Researcher: The target is a putative lipoprotein from Enterobacterales: MKTRFLLMPALFGVALLAGCTSDYVMATKDGQMILTDGKPEIDKTTGLIRYTDERGNERQINGNDVSQIIER

The starting nanobody, numbered sequentially along its chain, is: QLQLVESGGGLVQAGGSMRLSCAASGTEDAYFMGWHRQAPGKQRELVARIAYDLTYYDDSVKGRFTISRDNTKNTVYLQMNSLKVEDTAVYYCAASSRSVLRPYDDYEYWGQGTQVTVSS

Predicted structure:
Amino acid sequence: MKTRFLLMPALFGVALLAGCTSDYVMATKDGQMILTDGKPEIDKTTGLIRYTDERGNERQINGNDVSQIIER
Amino acid sequence: QLQLVESGGGLVQAGGSMRLSCAASGTEDAYFMGWHRQAPGKQRELVARIAYDLTYYDDSVKGRFTISRDNTKNTVYLQMNSLKVEDTAVYYCAASSRSVLRPYDDYEYWGQGTQVTVSS
């Protein structure tokens, strides 16, 4: 039983270390300005960008449609 | 709450230049700003957008118009060069604290508009 609780604190510790996020803004070639929650992830193999929108939804966009990304 | 006050519109000859200003005041920070225009008998259309250092221009104004922001005055500018008669419109400043998406340009705050008239 005590060993299970030790594993639980380790999981929470990892979450806390990953819990510092910053917002980014992506501009698309057609004029969208997208605020993200956390850093967009670029898959270099597929060219897709995954991001969390400001409502908390996971989304994808074709990286070829994105002209710029900046950290807020 | 945010109020937008536009200025700088007027009459200008074709080939001339004009600078529009949009001063933002209030208790809210809105970093997504832009300019739209509406010509007589047409729908309002996007001209330019700015968010932080990111800019966007409609193809009809690229190379002629420049959007910029003075963060110390909380003011957005539209420098319009090489003006054409077809640039004649009411120009509206807009601002949002949220994402602004192309087919849905739903900015939270809008200015009253300033008339730009380009004569030949």
């Amino acid at each position: 039983m005590k060993t299970r609780f030790l594993l639980m604190p380790a999981l929470f510790g990892v979450a806390l270390l990953a819990g510092c996020t910053s917002d980014y803004v992506m501009a698309t070639k057609d004029g969208q300005m997208i605020l993200t929650d956390g850093k967009p992830e670029i898959d270099k193999t597929t060219g897709l960008i995954r991001y969390t929108d400001e409502r908390g939804n996971e989304r994808q966009i074709n990286g070829n449609d994105v002209s710029q990304i900046i950290e807020r | 709450q945010l109020q937008l006050v536009e200025s700088g519109g007027g009459l200008v000859q074709a080939g001339g230049s004009m600078r529009l200003s949009c001063a933002a005041s209030g208790t809210e920070d809105a970093y997504f700003m832009g300019w739209h225009r509406q010509a007589p008998g047409k729908q309002r259309e996007l001209v330019a957008r700015i968010a932080y250092d990111l800019t966007y221009y409609d193809d009809s104004v690229k190379g002629r118009f420049t959007i910029s922001r003075d963060n110390t005055k909380n003011t957005v500018y539209l420098q319009m060069n090489s003006l054409k008669v077809e640039d004649t419109a009411v120009y509206y400043c807009a601002a949002s604290s949220r994402s602004v998406l192309r087919p849905y340009d739903d900015y939270e705050y809008w200015g009253q508009g300033t008339q730009v008239t380009v004569s030949s």

Modeller: All structures and binding effects here are computed predictions, not measurements.

Researcher: How does the first round, L54A+L101I, fare?

Modeller: Binder L54 lies against target V25, A27, M33, Q68 and I70, and L101 against target I34. The pair comes out ahead in the prediction and becomes the parent sequence. A54 keeps only V25, while I101 packs against target M33 and takes over binder V100's backbone hydrogen bond to it. Binder Y31 and Y52 gain target L35, and binder D53 gains target I70, while S99's hydrogen bonds rearrange. The loops may settle better, but neither edit can be credited alone.

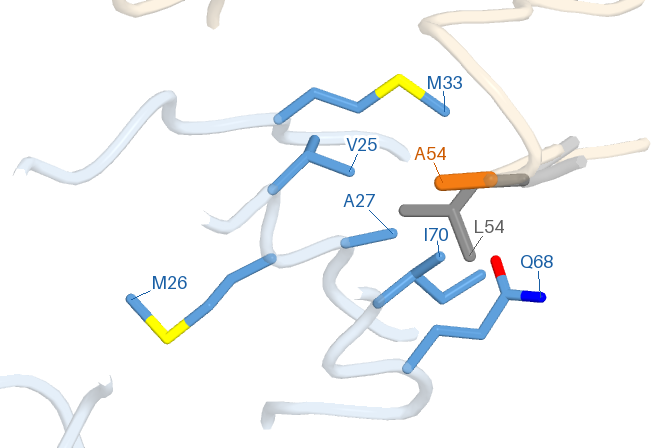
L54A, with the old side chain gray, the new one orange, and target V25, M26, A27, M33, Q68 and I70 blue. In every panel, a dashed line is a polar contact in that particular model; the text goes by what most predictions agree on, which may be fewer bonds.

Researcher: What about S99D, in CDR3?

Modeller: S99 touches target L35 and E54, pairing backbones with L35 and hydrogen-bonding to E54. The prediction is essentially unchanged, so serine stays. Aspartate keeps the pairing and packing and bonds to E54's backbone, suggesting that the main chain matters most here.

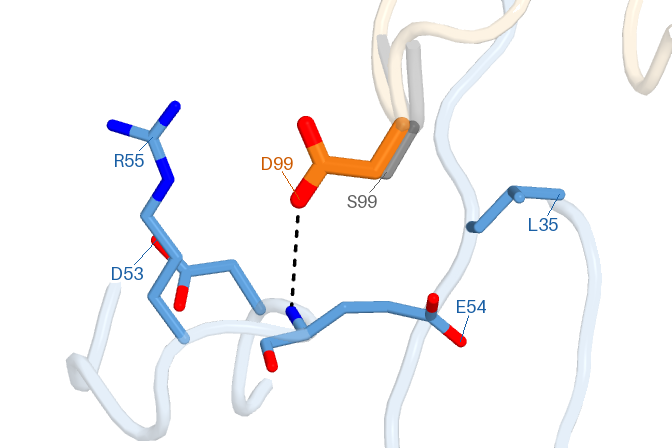
S99D beside target L35, D53, E54 and R55.

Researcher: And D53W, in CDR2?

Modeller: Binder D53 rests against target I70. The variant comes out far behind. Tryptophan also touches I70, so the contacts don't explain the drop; a bulky hydrophobic group may suit this loop poorly.

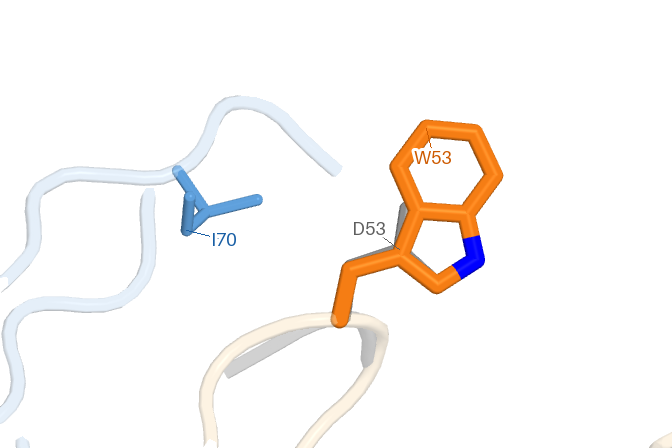
D53W beside target I70.

Researcher: What does Y56H do?

Modeller: Y56 covers target K29, D30 and G31. Histidine comes out behind in the prediction. It keeps D30 and G31 but loses K29, so its smaller ring probably covers this turn less well.

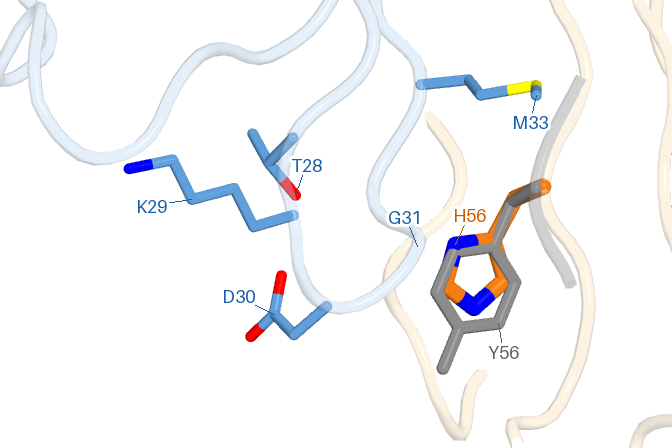
Y56H with target T28, K29, D30, G31 and M33.

Researcher: How about V100M?

Modeller: V100 sits against target I34. This edit falls far behind the parent sequence. Methionine leaves I34 and pairs backbones with target M33, while binder I101 loses its packing there. A long, flexible side chain may shift how CDR3 lines up along the target strand.

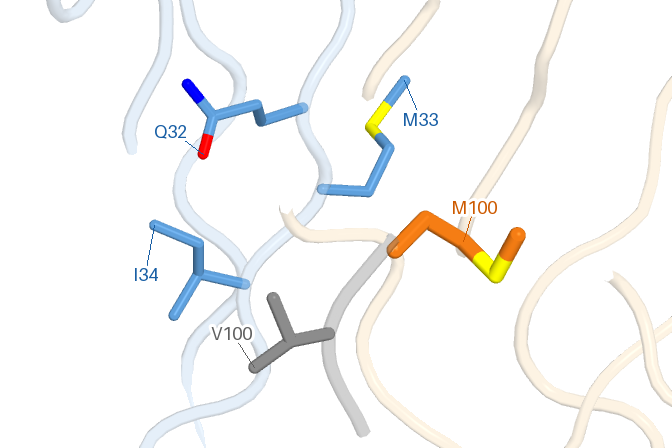
V100M with target Q32, M33 and I34.

Researcher: What happens with D53S?

Modeller: The binder's aspartate touches target I70. Serine comes out about level and is not carried forward. It keeps that contact, which suggests that a small polar residue suffices without the negative charge.

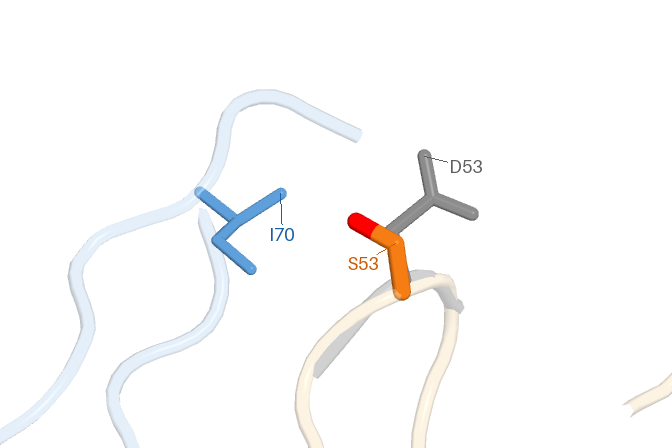
D53S next to target I70.

Researcher: And D53V?

Modeller: Again the starting contact is target I70. Valine lands far behind in the prediction. It still meets I70, but binder Y52 loses target L35 and A54 loses target V25. A hydrophobic side chain branching close to the backbone may distort CDR2 and displace its neighbours.

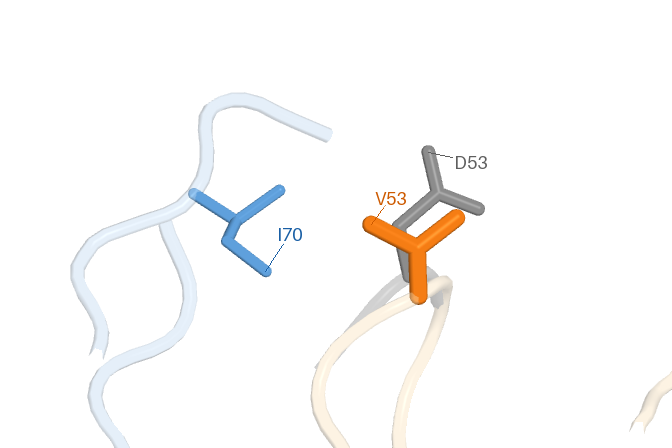
D53V alongside target I70.

Researcher: Where does V100I land?

Modeller: V100 contacts target I34. The prediction hardly moves, and valine stays. Isoleucine holds the same contact, probably because it shares valine's beta-branching, which favors an extended backbone and which methionine lacks.

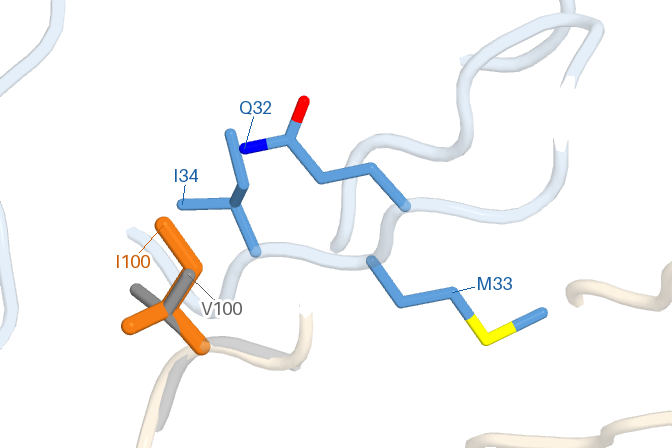
V100I near target Q32, M33 and I34.

Researcher: What of T55S?

Modeller: T55 hydrogen-bonds through its backbone to target Q68. The result is roughly a tie, leaving the parent sequence in place. Serine makes the same bond, so threonine's methyl group seems dispensable.

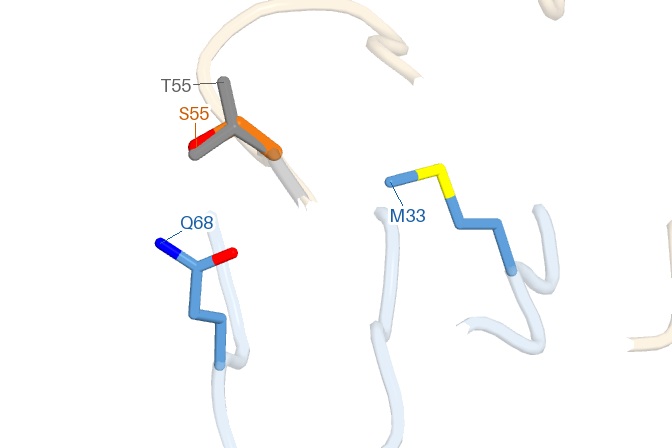
T55S with target M33 and Q68.

Researcher: How does R102I+P103G do?

Modeller: R102 only grazes target Q32, while P103 lies against target D30 and Q32. Together the edits come out far behind. No reliable binding pose emerges, so there are no new contacts to read. Losing a charge and a rigid proline together may unsettle CDR3.

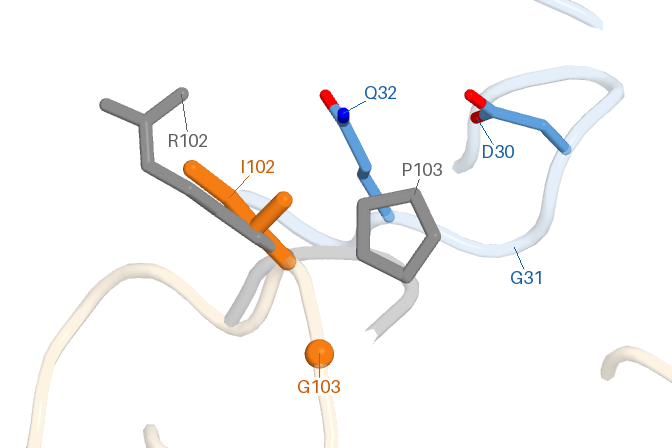
R102I+P103G near target D30, G31 and Q32.

Researcher: And F32K+T55A?

Modeller: F32, in CDR1, covers target M33 and L35, and T55's backbone bonds to target Q68. This pair trails by a wide margin, and the nanobody cannot be placed with confidence. Putting charged lysine against a hydrophobic patch is a plausible cause, though the edits are not separated.

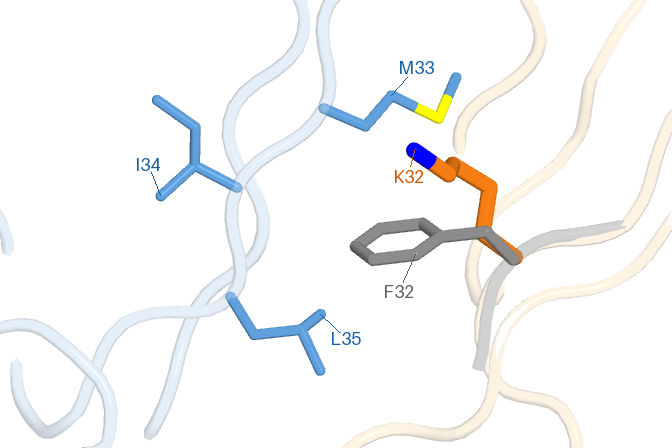
F32K laid onto the earlier design's pose, with target M33, I34 and L35.

Researcher: What does P103G do alone?

Modeller: Proline touches target D30 and Q32. Glycine comes out about even and is not kept. It has no stable target contact, and binder Y56 loses target K29. That tolerance points to R102I, alone or in combination, as the source of the earlier pair's drop.

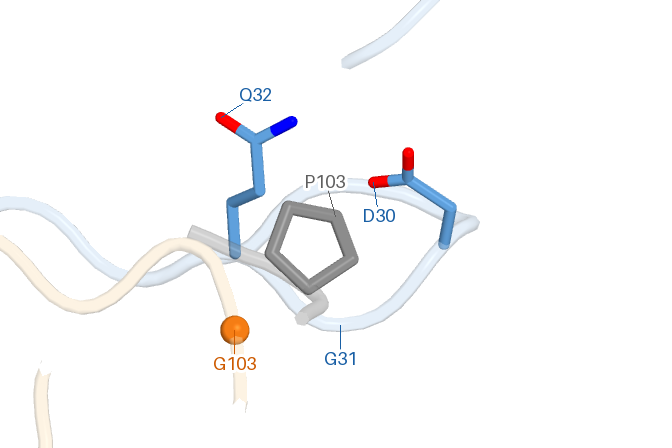
P103G beside target D30, G31 and Q32.

Researcher: How about Y31N, in CDR1?

Modeller: Binder Y31 leans on target L35. Asparagine comes out ahead in the prediction and joins the parent sequence. It touches L35 too, so the contacts leave the gain unexplained; a smaller polar group may simply fit more easily there.

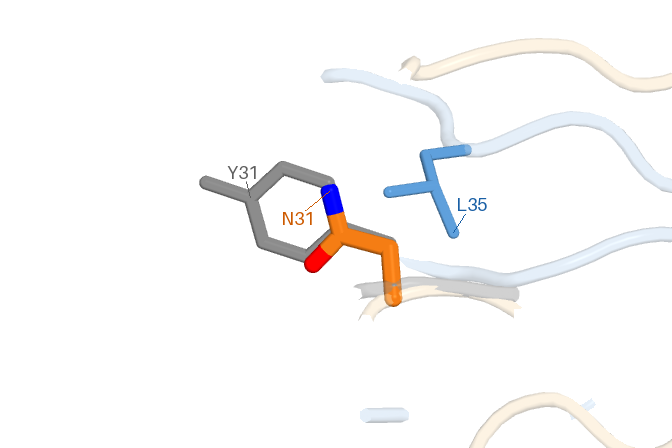
Y31N beside target L35.

Researcher: What comes of Y52E+I101F?

Modeller: Y52 lies against target L35 and R72, and I101 both packs and pairs backbones with target M33. The variant drops far behind. E52 forms a salt bridge with R72 but loses L35, F101 trades M33 for target Q32 and I34, and binder S99 loses its packing against target L35 and E54. The new charge pair apparently cannot offset those losses, though either edit could be responsible.

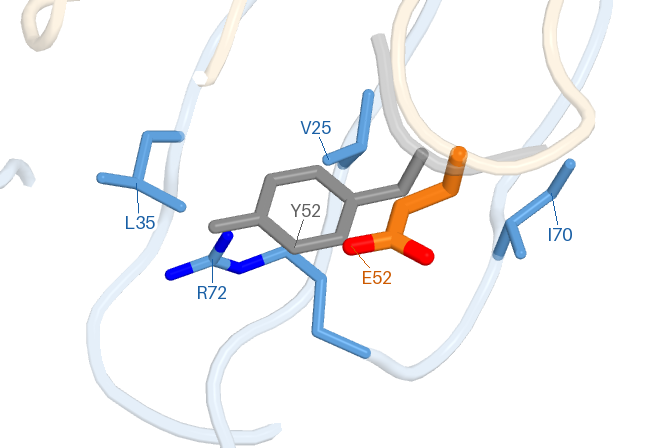
Y52E with target V25, L35, I70 and R72.

Researcher: And Y56R?

Modeller: Y56 spans target K29, D30 and G31. The prediction puts arginine far behind. It hydrogen-bonds to K29's backbone and keeps G31, which binder P103 now also touches, but it loses D30 despite their opposite charges. This turn seems to prefer a broad ring to a flexible cation.

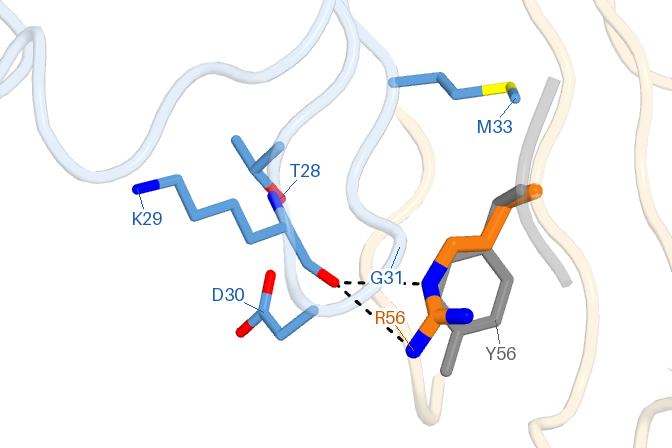
Y56R near target T28, K29, D30, G31 and M33.

Researcher: How does Y56W+S99N compare?

Modeller: Y56 covers that same turn, and S99 meets target L35 and E54. The pair comes out level with the parent sequence, which stands. W56 lies on target D30 and G31 and bonds to K29's backbone, while N99 preserves serine's packing and backbone pairing. Another large aromatic appears acceptable at binder position 56.

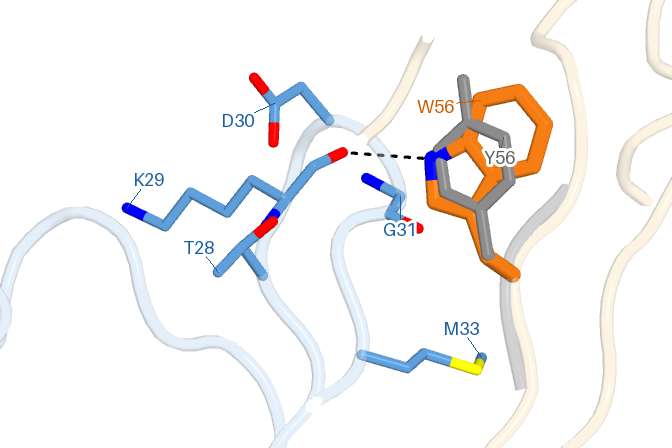
Y56W alongside target T28, K29, D30, G31 and M33.

Researcher: What about Y52F+S99G?

Modeller: Y52 contacts target L35 and R72, and S99 target L35 and E54. There is little change in the prediction, so neither edit is kept. F52 retains both partners and adds target V25; G99 keeps just the backbone pairing with L35. Tyrosine's hydroxyl and serine's side chain look optional, unless opposing effects cancel.

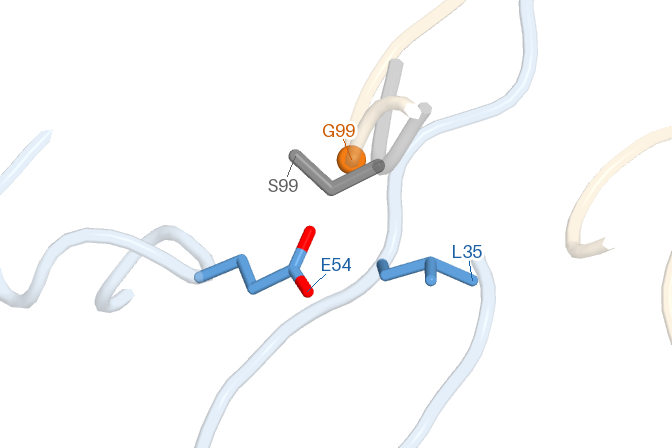
S99G with target L35 and E54.

Researcher: What does A54V do?

Modeller: Binder A54 touches only target V25. Valine comes out far behind. It adds target M33 and I70, but binder D53 loses I70 and Y56 loses target K29. The extra bulk probably pushes neighbouring CDR2 residues out of place.

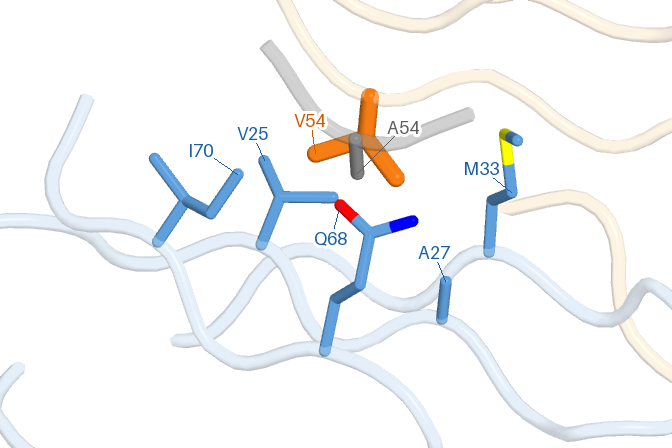
A54V among target V25, A27, M33, Q68 and I70.

Researcher: And A54Q+V100M?

Modeller: A54 rests on target V25, and V100 on target I34. The combination falls far behind in the prediction, with no trustworthy pose. V100M is already damaging alone, so glutamine's share is unknown, although crowding is plausible.

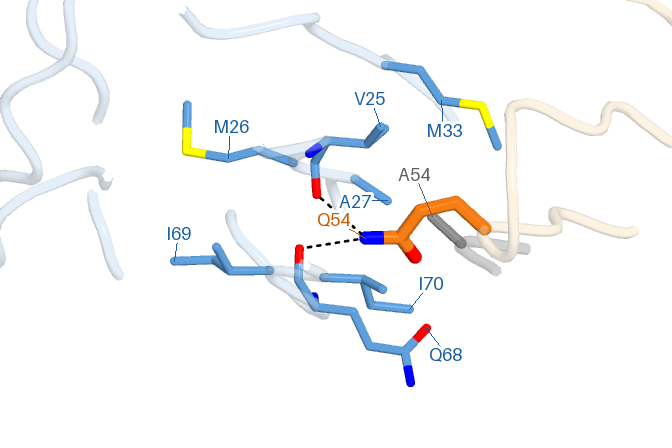
A54Q among target V25, M26, A27, M33, Q68, I69 and I70.

Researcher: Which design is best overall?

Modeller: The one carrying Y31N+L54A+L101I, which comes out far ahead of the start, with moderate confidence in its predicted interface: QLQLVESGGGLVQAGGSMRLSCAASGTEDANFMGWHRQAPGKQRELVARIAYDATYYDDSVKGRFTISRDNTKNTVYLQMNSLKVEDTAVYYCAASSRSVIRPYDDYEYWGQGTQVTVSS

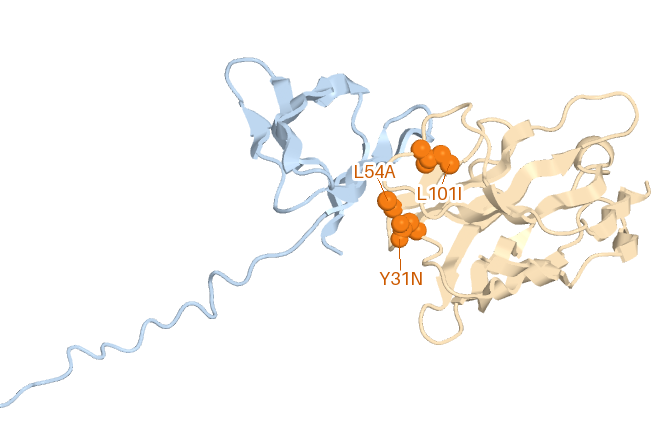
The final complex, with the target pale blue, the binder pale orange and the side chains that differ from the start as orange spheres.

Researcher: What does this target want from a binder?

Modeller: The predictions favor backbone pairing and hydrophobic packing along the target strand M33, I34 and L35. Binder S99 and I101 supply the pairing, with wide side-chain freedom at 99. Position 100 suits beta-branched valine or isoleucine against I34. Binder F32 covers M33 and L35, R49 touches M33 and bonds to target G31's backbone, and asparagine is preferred to tyrosine at binder position 31.

Along CDR2, they favor an aromatic ring at 52 against target L35 and R72, a small polar residue at 53, alanine at 54 against target V25, a backbone bond from 55 to target Q68, and a large aromatic at 56 over the target's K29 to G31 turn.

They disfavor hydrophobic bulk at 53, valine at 54, histidine or arginine at 56, and methionine at 100. Charges at 32 or 52, phenylalanine at 101 and isoleucine at 102 are suspect, though only from paired edits. An added contact or salt bridge is not expected to strengthen binding when neighbouring residues lose their hold.